The target is the bacterial small ribosomal subunit protein uS8.

Target sequence: MGMTDPIADMLARMRNALMVRHQEVVVPHSKMKEAMAVLFSEEGYVRDFRVANDGNRKNIIIHLKYNDHGESVIRGMKRVSKPGQRVYVNTKNLKPVLGGLGNGVVSTSRGIKTVKQCITEKVGGEYICQIW

Starting nanobody binder, numbered sequentially rather than by an antibody scheme: QVQLVESGGGLVQPGGSLRLSCAASGFTGFINSMGWYRQAPGKQRELVARFYSEYSKIYADSVKGRFTISGDNAKNTVYLQMNSLKPEDTAVYYCNARAESASDRNNFEDYWGQGTQVTVSS

Structure prediction before any mutation:
């Protein structure tokens, strides 16, 4: 039981919330989603996040970020690796997103990292999504 | 009044250990995360470690494997265990908390302690 692609679900919830200018979005917790939220926060795509416990259930509450004109800081998000069609990368086939204007997100043995971090640290992994 | 109180700094020999503590009080809004920054003479303040939860912690590359951040949510307290200290770890260490504003849950403010000196020398 459960959803087919929890990461795609996270991205869809964020996209939908941004579209209607909500200040926050709630996503069911997982360690991978939390690590992605940390990356999004540290890279400046979201304001911050918190983990909320409700009995035996956990949620991530993501505080969305908009500029002074009310436009979302996140311009787009794309799921790359999917159940049934996984995408893996190594240091030789990693490339900057939009000529360096966005970030690729890679799940590595050393945690969730940007493509830039993967190149610097010489580590590869599963190419999860792109965000810009 | 919002207050961050650091403790645990001092003088230590290379290879030694110190444990820093930071207690937050006076916050009316939710504290989203807490962390430690450091500033050596003539350098910019840099992140050392940030604690979001037991599962989400960030470390500067220069301290990975040597420093451990932990938190006690019941006490709004964050700790930094510093092991295998090196002379280049010498700096003033500042506690930081990022918290929601009580009047606007989408306003976030950074709060800083006054700092605690850590000196690593033989």

All structures and outcomes here are computed predictions, and none has been measured.

Does changing the binder's asparagine 32 to valine in CDR1 and serine 53 to arginine in CDR2 improve complementarity at the interface? Neither residue has assignable contacts, because the starting design, our first baseline, cannot be placed reliably on the target. No, predicted binding worsens. The candidate's placement is also uncertain, so no contact explains the drop.

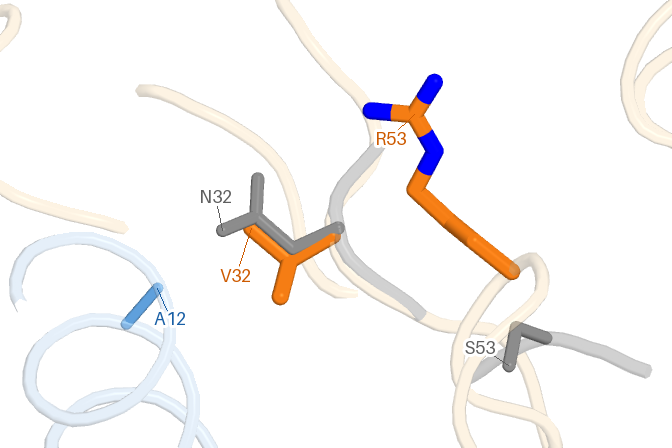
Asparagine 32 to valine and serine 53 to arginine near target Ala12, with old side chains gray, new ones orange and target residues blue. Only one of the repeated predictions is pictured each time, with dashes for its possible hydrogen bonds; the text goes by what most predictions agree on, which may be fewer bonds.

In which direction does tyrosine 52 to serine, at a CDR2 position with no established partners, push binding? Downward, in the prediction. Losing an aromatic ring may remove useful packing surface, but there is no dependable structure to confirm this.

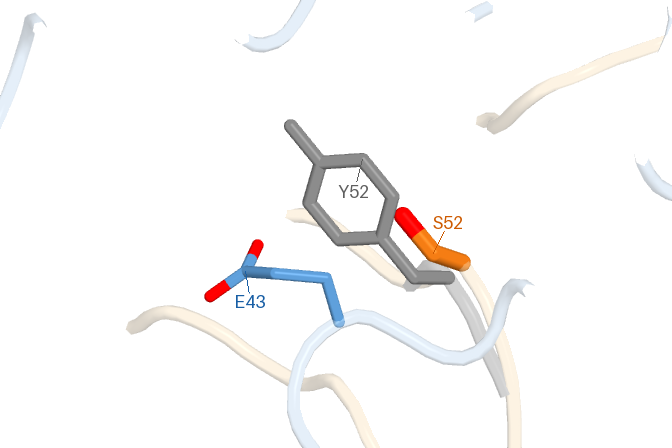
Tyrosine 52 to serine near target Glu43, with the baseline overlaid on the candidate's pose.

If the binder carried tyrosine 55 to tryptophan, at another CDR2 position with undefined contacts, would its binding get stronger? No, it is predicted to weaken instead. The larger ring leaves the binding mode unresolved, and the cause is unclear.

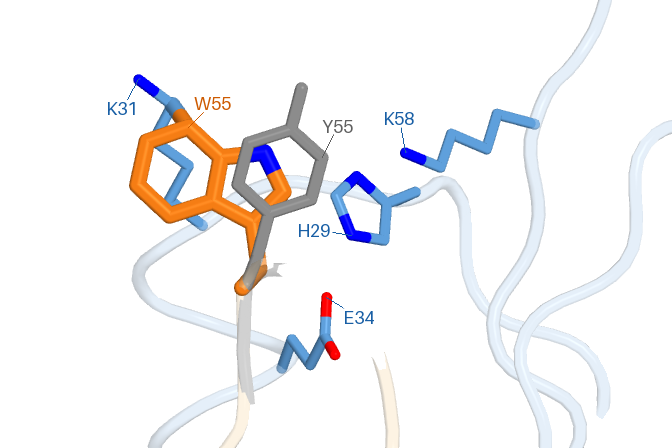
Tyrosine 55 to tryptophan, with target His29, Lys31, Glu34 and Lys58.

Does pairing tyrosine 55 to glutamine with arginine 98 to aspartate in CDR3, both without known partners, disrupt the binder's association with the target? Yes, modelled association suffers. One replacement removes a ring and the other reverses a charge, but neither can be singled out, and the complex remains uncertain.

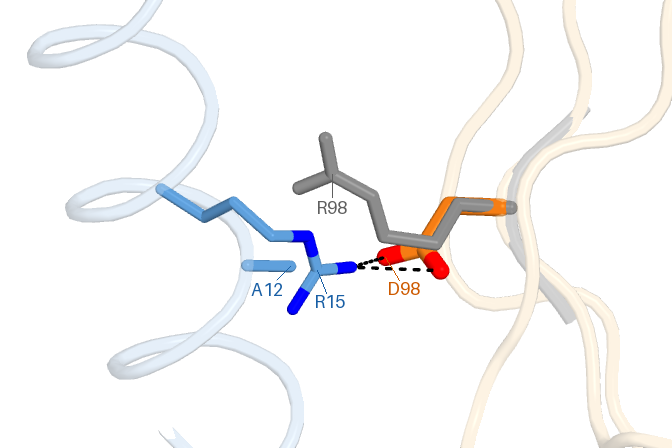
Arginine 98 to aspartate near target Ala12 and Arg15, with the baseline overlaid on the candidate's pose.

Is binding gained or reduced with phenylalanine 108 to glutamine, at a CDR3 position whose contacts are likewise undefined? Reduced, by prediction. No trustworthy pose emerges, though the result may mean that this position prefers a hydrophobic side chain to a polar amide.

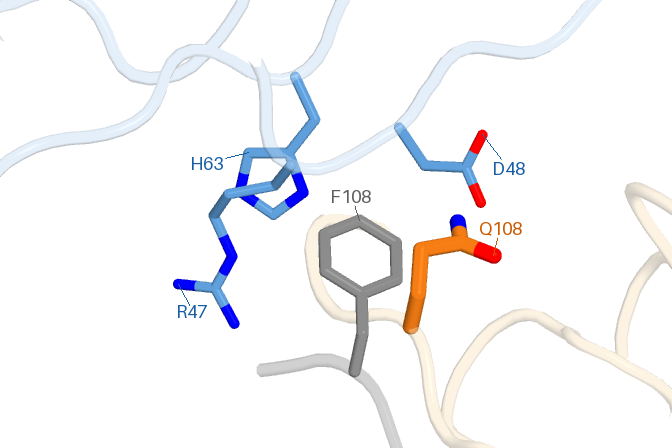
Phenylalanine 108 to glutamine, with target Arg47, Asp48 and His63.

Is binding worse or better with phenylalanine 30 to tyrosine in CDR1, where the old ring has no identifiable partner? Better, the model predicts, and this candidate becomes the baseline. The binder now takes a credible pose, with its Tyr30 lying against target Arg50. Tyrosine keeps the flat ring and adds a hydroxyl, which may suit the polar surroundings of an arginine.

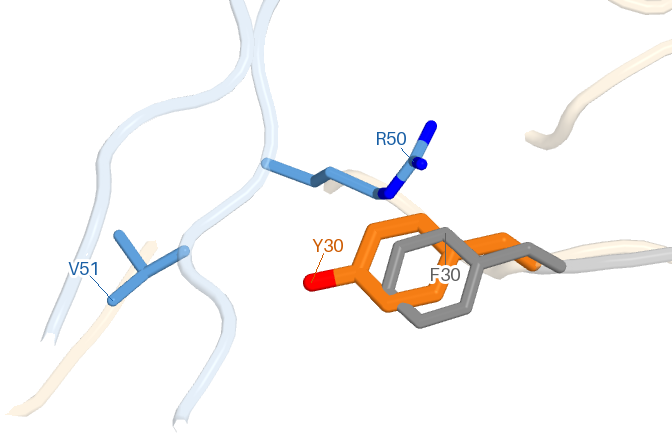
Phenylalanine 30 to tyrosine, with target Arg50 and Val51.

Does combining arginine 98 to lysine with phenylalanine 108 to tyrosine improve complementarity, given that binder Arg98 forms a salt bridge with target Asp48 and binder Phe108 rests against target Arg47, Asp48 and His63? No, predicted binding worsens sharply, and the pose becomes unreliable. Lysine keeps the charge but lacks arginine's hydrogen-bonding geometry, while the added hydroxyl may fit poorly at position 108. Either seemingly conservative replacement could be responsible.

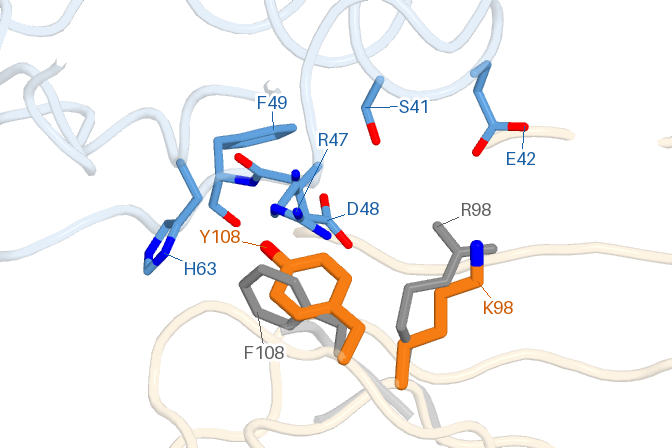
Arginine 98 to lysine and phenylalanine 108 to tyrosine, overlaid on the baseline pose near target Arg47, Asp48, Phe49 and His63.

In which direction do serine 33 to asparagine and phenylalanine 108 to isoleucine push binding? Binder Ser33, in CDR1, has no consistent partner, while Phe108 meets target Arg47, Asp48 and His63. Upward, by a large predicted margin, and both replacements join the baseline.

Binder Asn33 hydrogen-bonds to target Asp48, and Ile108 packs against target Asp48 and His63. Binder Asn32 gains packing with target Phe49 and Arg50 but loses its hydrogen bond to the Phe49 backbone. A potentially repulsive approach between binder Lys64 and target Lys113 disappears, as does a salt bridge from binder Arg105 to target Glu24. The new hydrogen bond and the smaller hydrophobic side chain may both help, but their shares cannot be separated.

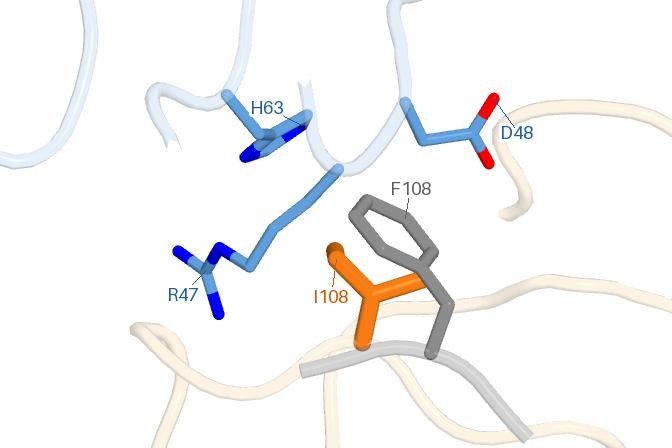
Phenylalanine 108 to isoleucine, with target Arg47, Asp48 and His63.

If the binder carried tyrosine 52 to phenylalanine and serine 56 to aspartate, would its binding get stronger? Its Tyr52 lies against target Val38 and Phe49 and hydrogen-bonds to Glu42, while its Ser56 touches and hydrogen-bonds to target Glu34. No, binding is expected to weaken greatly instead, with no reliable placement left. Phenylalanine lacks the hydrogen-bonding hydroxyl, and aspartate would bring a negative charge up to a glutamate, so both are plausible causes.

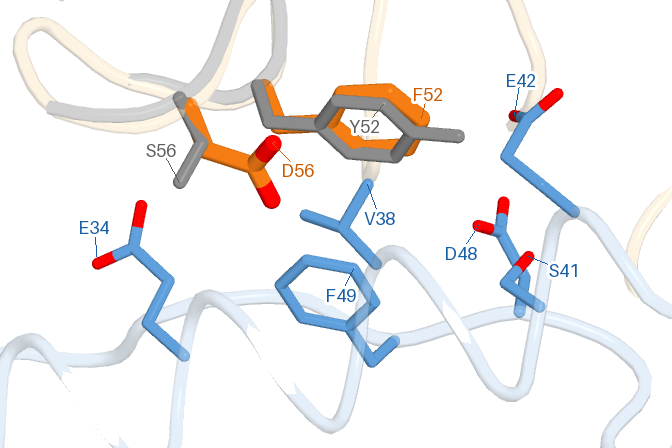
Tyrosine 52 to phenylalanine and serine 56 to aspartate, overlaid on the baseline pose near target Glu34, Val38, Glu42 and Phe49.

Does tyrosine 52 to aspartate, together with asparagine 106 to aspartate, disrupt association? Binder Tyr52 engages target Val38, Phe49 and Glu42, and Asn106 in CDR3 touches target Gln23 and makes a backbone hydrogen bond to target Arg47. Yes, predicted association is severely disrupted, and the new contacts cannot be established. Aspartate at 52 probably sacrifices packing and repels target Glu42, although the replacement at 106 may contribute.

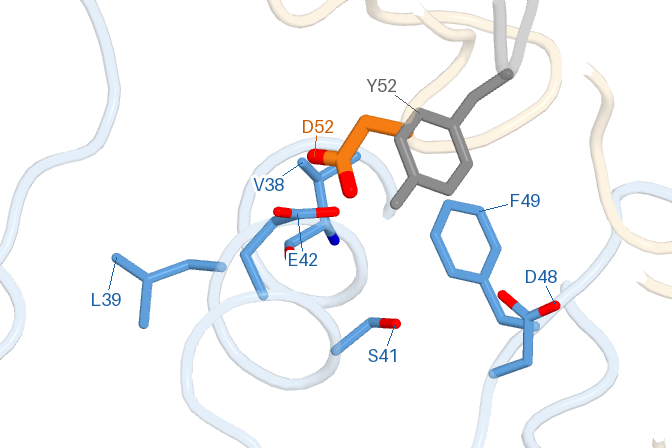
Tyrosine 52 to aspartate, overlaid on the baseline pose near target Val38, Glu42 and Phe49.

Is binding gained or reduced with tyrosine 55 to histidine and isoleucine 108 to phenylalanine, where binder Tyr55 leans on target Lys31 and binder Ile108 on target Asp48 and His63? Greatly reduced, in the model. His55 still meets target Lys31, Phe108 lies against target Arg47 and His63, and binder Arg98 gains packing with target Asp48. These modest shifts do not explain so large a loss. The result fits a preference for isoleucine at 108, but histidine could also be costly.

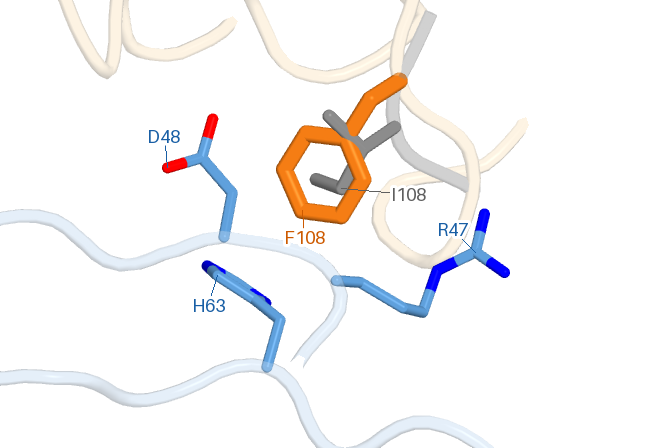
Isoleucine 108 to phenylalanine, with target Arg47, Asp48 and His63.

Is binding worse or better with glutamate 54 to glycine, at a CDR2 position that makes no lasting target contact? Worse, as computed. Gly54 only grazes target Glu34 and Val51, and binder Ser53 loses its hydrogen bond to target Glu34. Binder Asn32 regains its bond to the target's Phe49 backbone but gives up a hydrogen bond to Asp48 and packing with Arg50. Glycine may loosen the loop and so disturb neighbours that do touch the target.

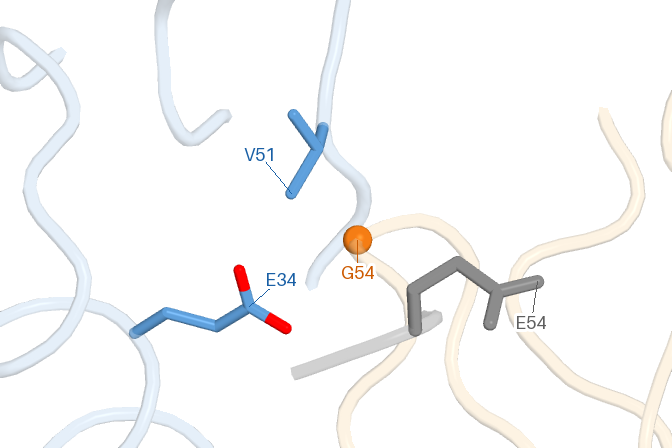
Glutamate 54 to glycine near target Glu34 and Val51, with the baseline overlaid on the candidate's pose.

Does asparagine 106 to phenylalanine improve complementarity where the binder's asparagine touches target Gln23 and hydrogen-bonds through its backbone to target Arg47? Yes, predicted binding improves, and the replacement is carried forward. Phe106 keeps both contacts and adds packing against target Glu24, whose salt bridge with binder Arg105 returns. The broad ring probably covers more of the target's side-chain carbons, while the backbone bond needs no particular side chain.

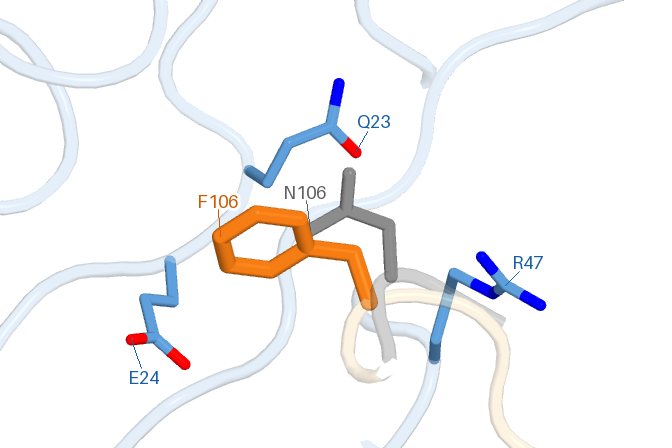
Asparagine 106 to phenylalanine, with target Gln23, Glu24 and Arg47.

In which direction do tyrosine 55 to glycine and alanine 99 to glycine push binding, given that binder Tyr55 rests on target Lys31 and Ala99 in CDR3 has no regular partner? Steeply downward, in the prediction, and the pose becomes uncertain. Lost packing or extra flexibility in either loop could account for this.

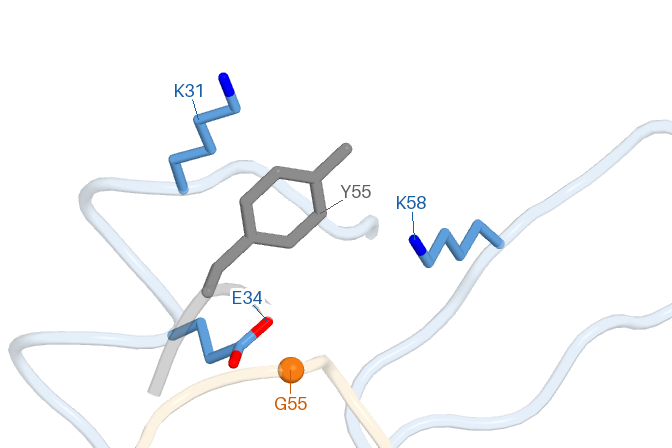
Tyrosine 55 to glycine, overlaid on the baseline pose near target Lys31, Glu34 and Lys58.

If the binder carried tyrosine 55 to valine, giving up the ring that lies against target Lys31, would its binding get stronger? No, predicted binding would stay about the same, so the baseline keeps tyrosine. Val55 only brushes target Lys31 and Glu34, which suggests that neither an aromatic ring nor close packing is essential here.

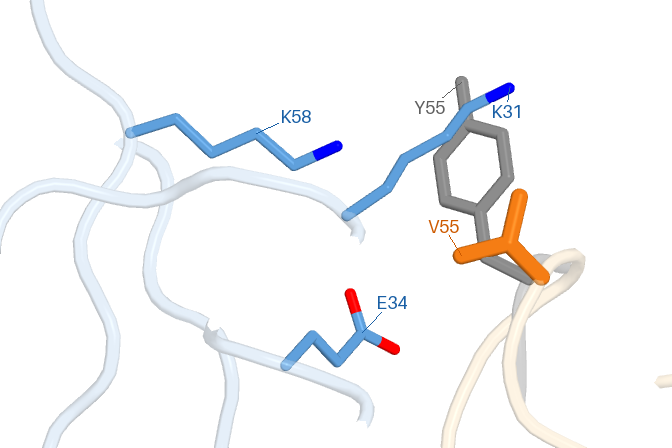
Tyrosine 55 to valine, with target Lys31, Glu34 and Lys58.

Does tyrosine 55 to glycine alone, removing the binder side chain beside target Lys31, disrupt association? Yes, modelled association is badly disrupted, and the binder has no dependable placement. This replacement is therefore enough for a large loss without the change at 99. Since valine is tolerated with little contact, the likelier problem is glycine's backbone flexibility.

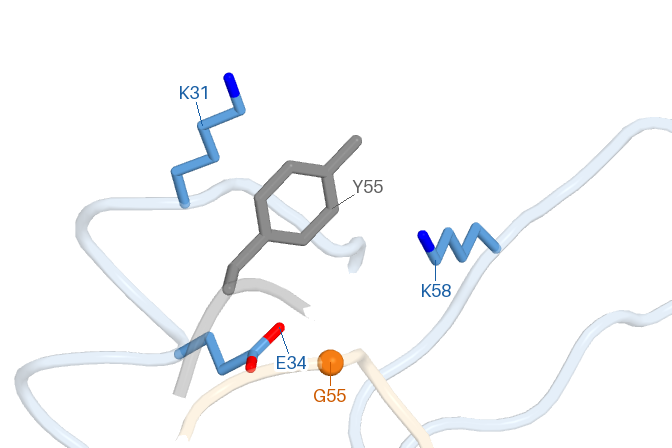
Tyrosine 55 to glycine as a single replacement, overlaid on the baseline pose near target Lys31, Glu34 and Lys58.

Is binding gained or reduced with aspartate 110 to histidine, at a CDR3 position with no persistent target contact? Neither; predicted binding is essentially unchanged, and the baseline stands. Binder His110 also finds no steady partner. Binder Arg98 gains a salt bridge with target Asp48, but without evident benefit.

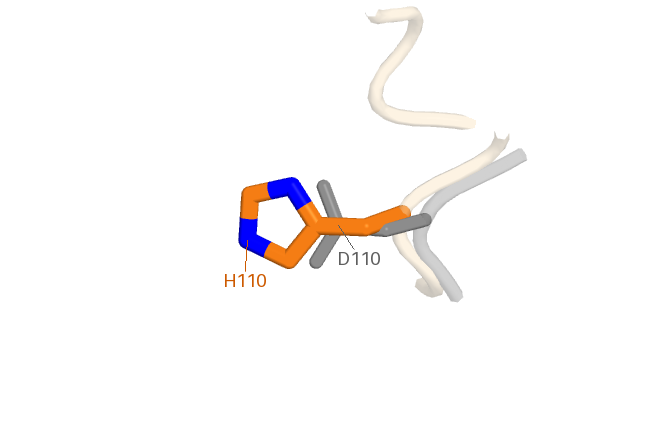
Aspartate 110 to histidine, with no target residue near enough to be drawn.

The best design combines phenylalanine 30 to tyrosine, serine 33 to asparagine, asparagine 106 to phenylalanine and phenylalanine 108 to isoleucine. It is predicted to bind far better than the starting nanobody, with moderate confidence in the modelled interface.

Its sequence: QVQLVESGGGLVQPGGSLRLSCAASGFTGYINNMGWYRQAPGKQRELVARFYSEYSKIYADSVKGRFTISGDNAKNTVYLQMNSLKPEDTAVYYCNARAESASDRFNIEDYWGQGTQVTVSS

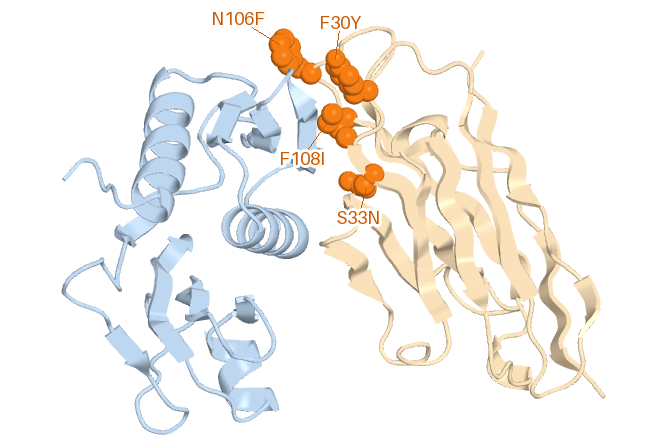
The final complex, with the target pale blue, the binder pale orange and side chains that differ from the start as orange spheres.

The predictions favor a binder that meets the target's Arg47 to Arg50 strand with both hydrogen bonds and packing. In CDR1, that means Tyr30 against target Arg50, and the amides of Asn32 and Asn33 bonded to target Asp48. In CDR3, it means an aromatic ring at 106 against target Gln23 and Glu24, and a compact hydrophobic residue at 108 against target His63, though Ile108 and Asn33 show their benefit only as a pair. Binder Glu100 and Arg105 add salt bridges to target Arg50 and Glu24 respectively, and binder Asn107 hydrogen-bonds to target Arg47, but these contacts are untested by replacement.

Along the target's helix, the predictions favor keeping binder Tyr52, with its ring on target Val38 and nearby Phe49 and its hydrogen bond to Glu42, and the small polar binder residues Ser53 and Ser56 beside target Glu34. Binder position 55 accepts tyrosine or valine. The predictions disfavor glycine at 54 or 55 and polar side chains at 108, and, on the weaker evidence of paired replacements, acidic residues at 52 or 56 facing the target's glutamates.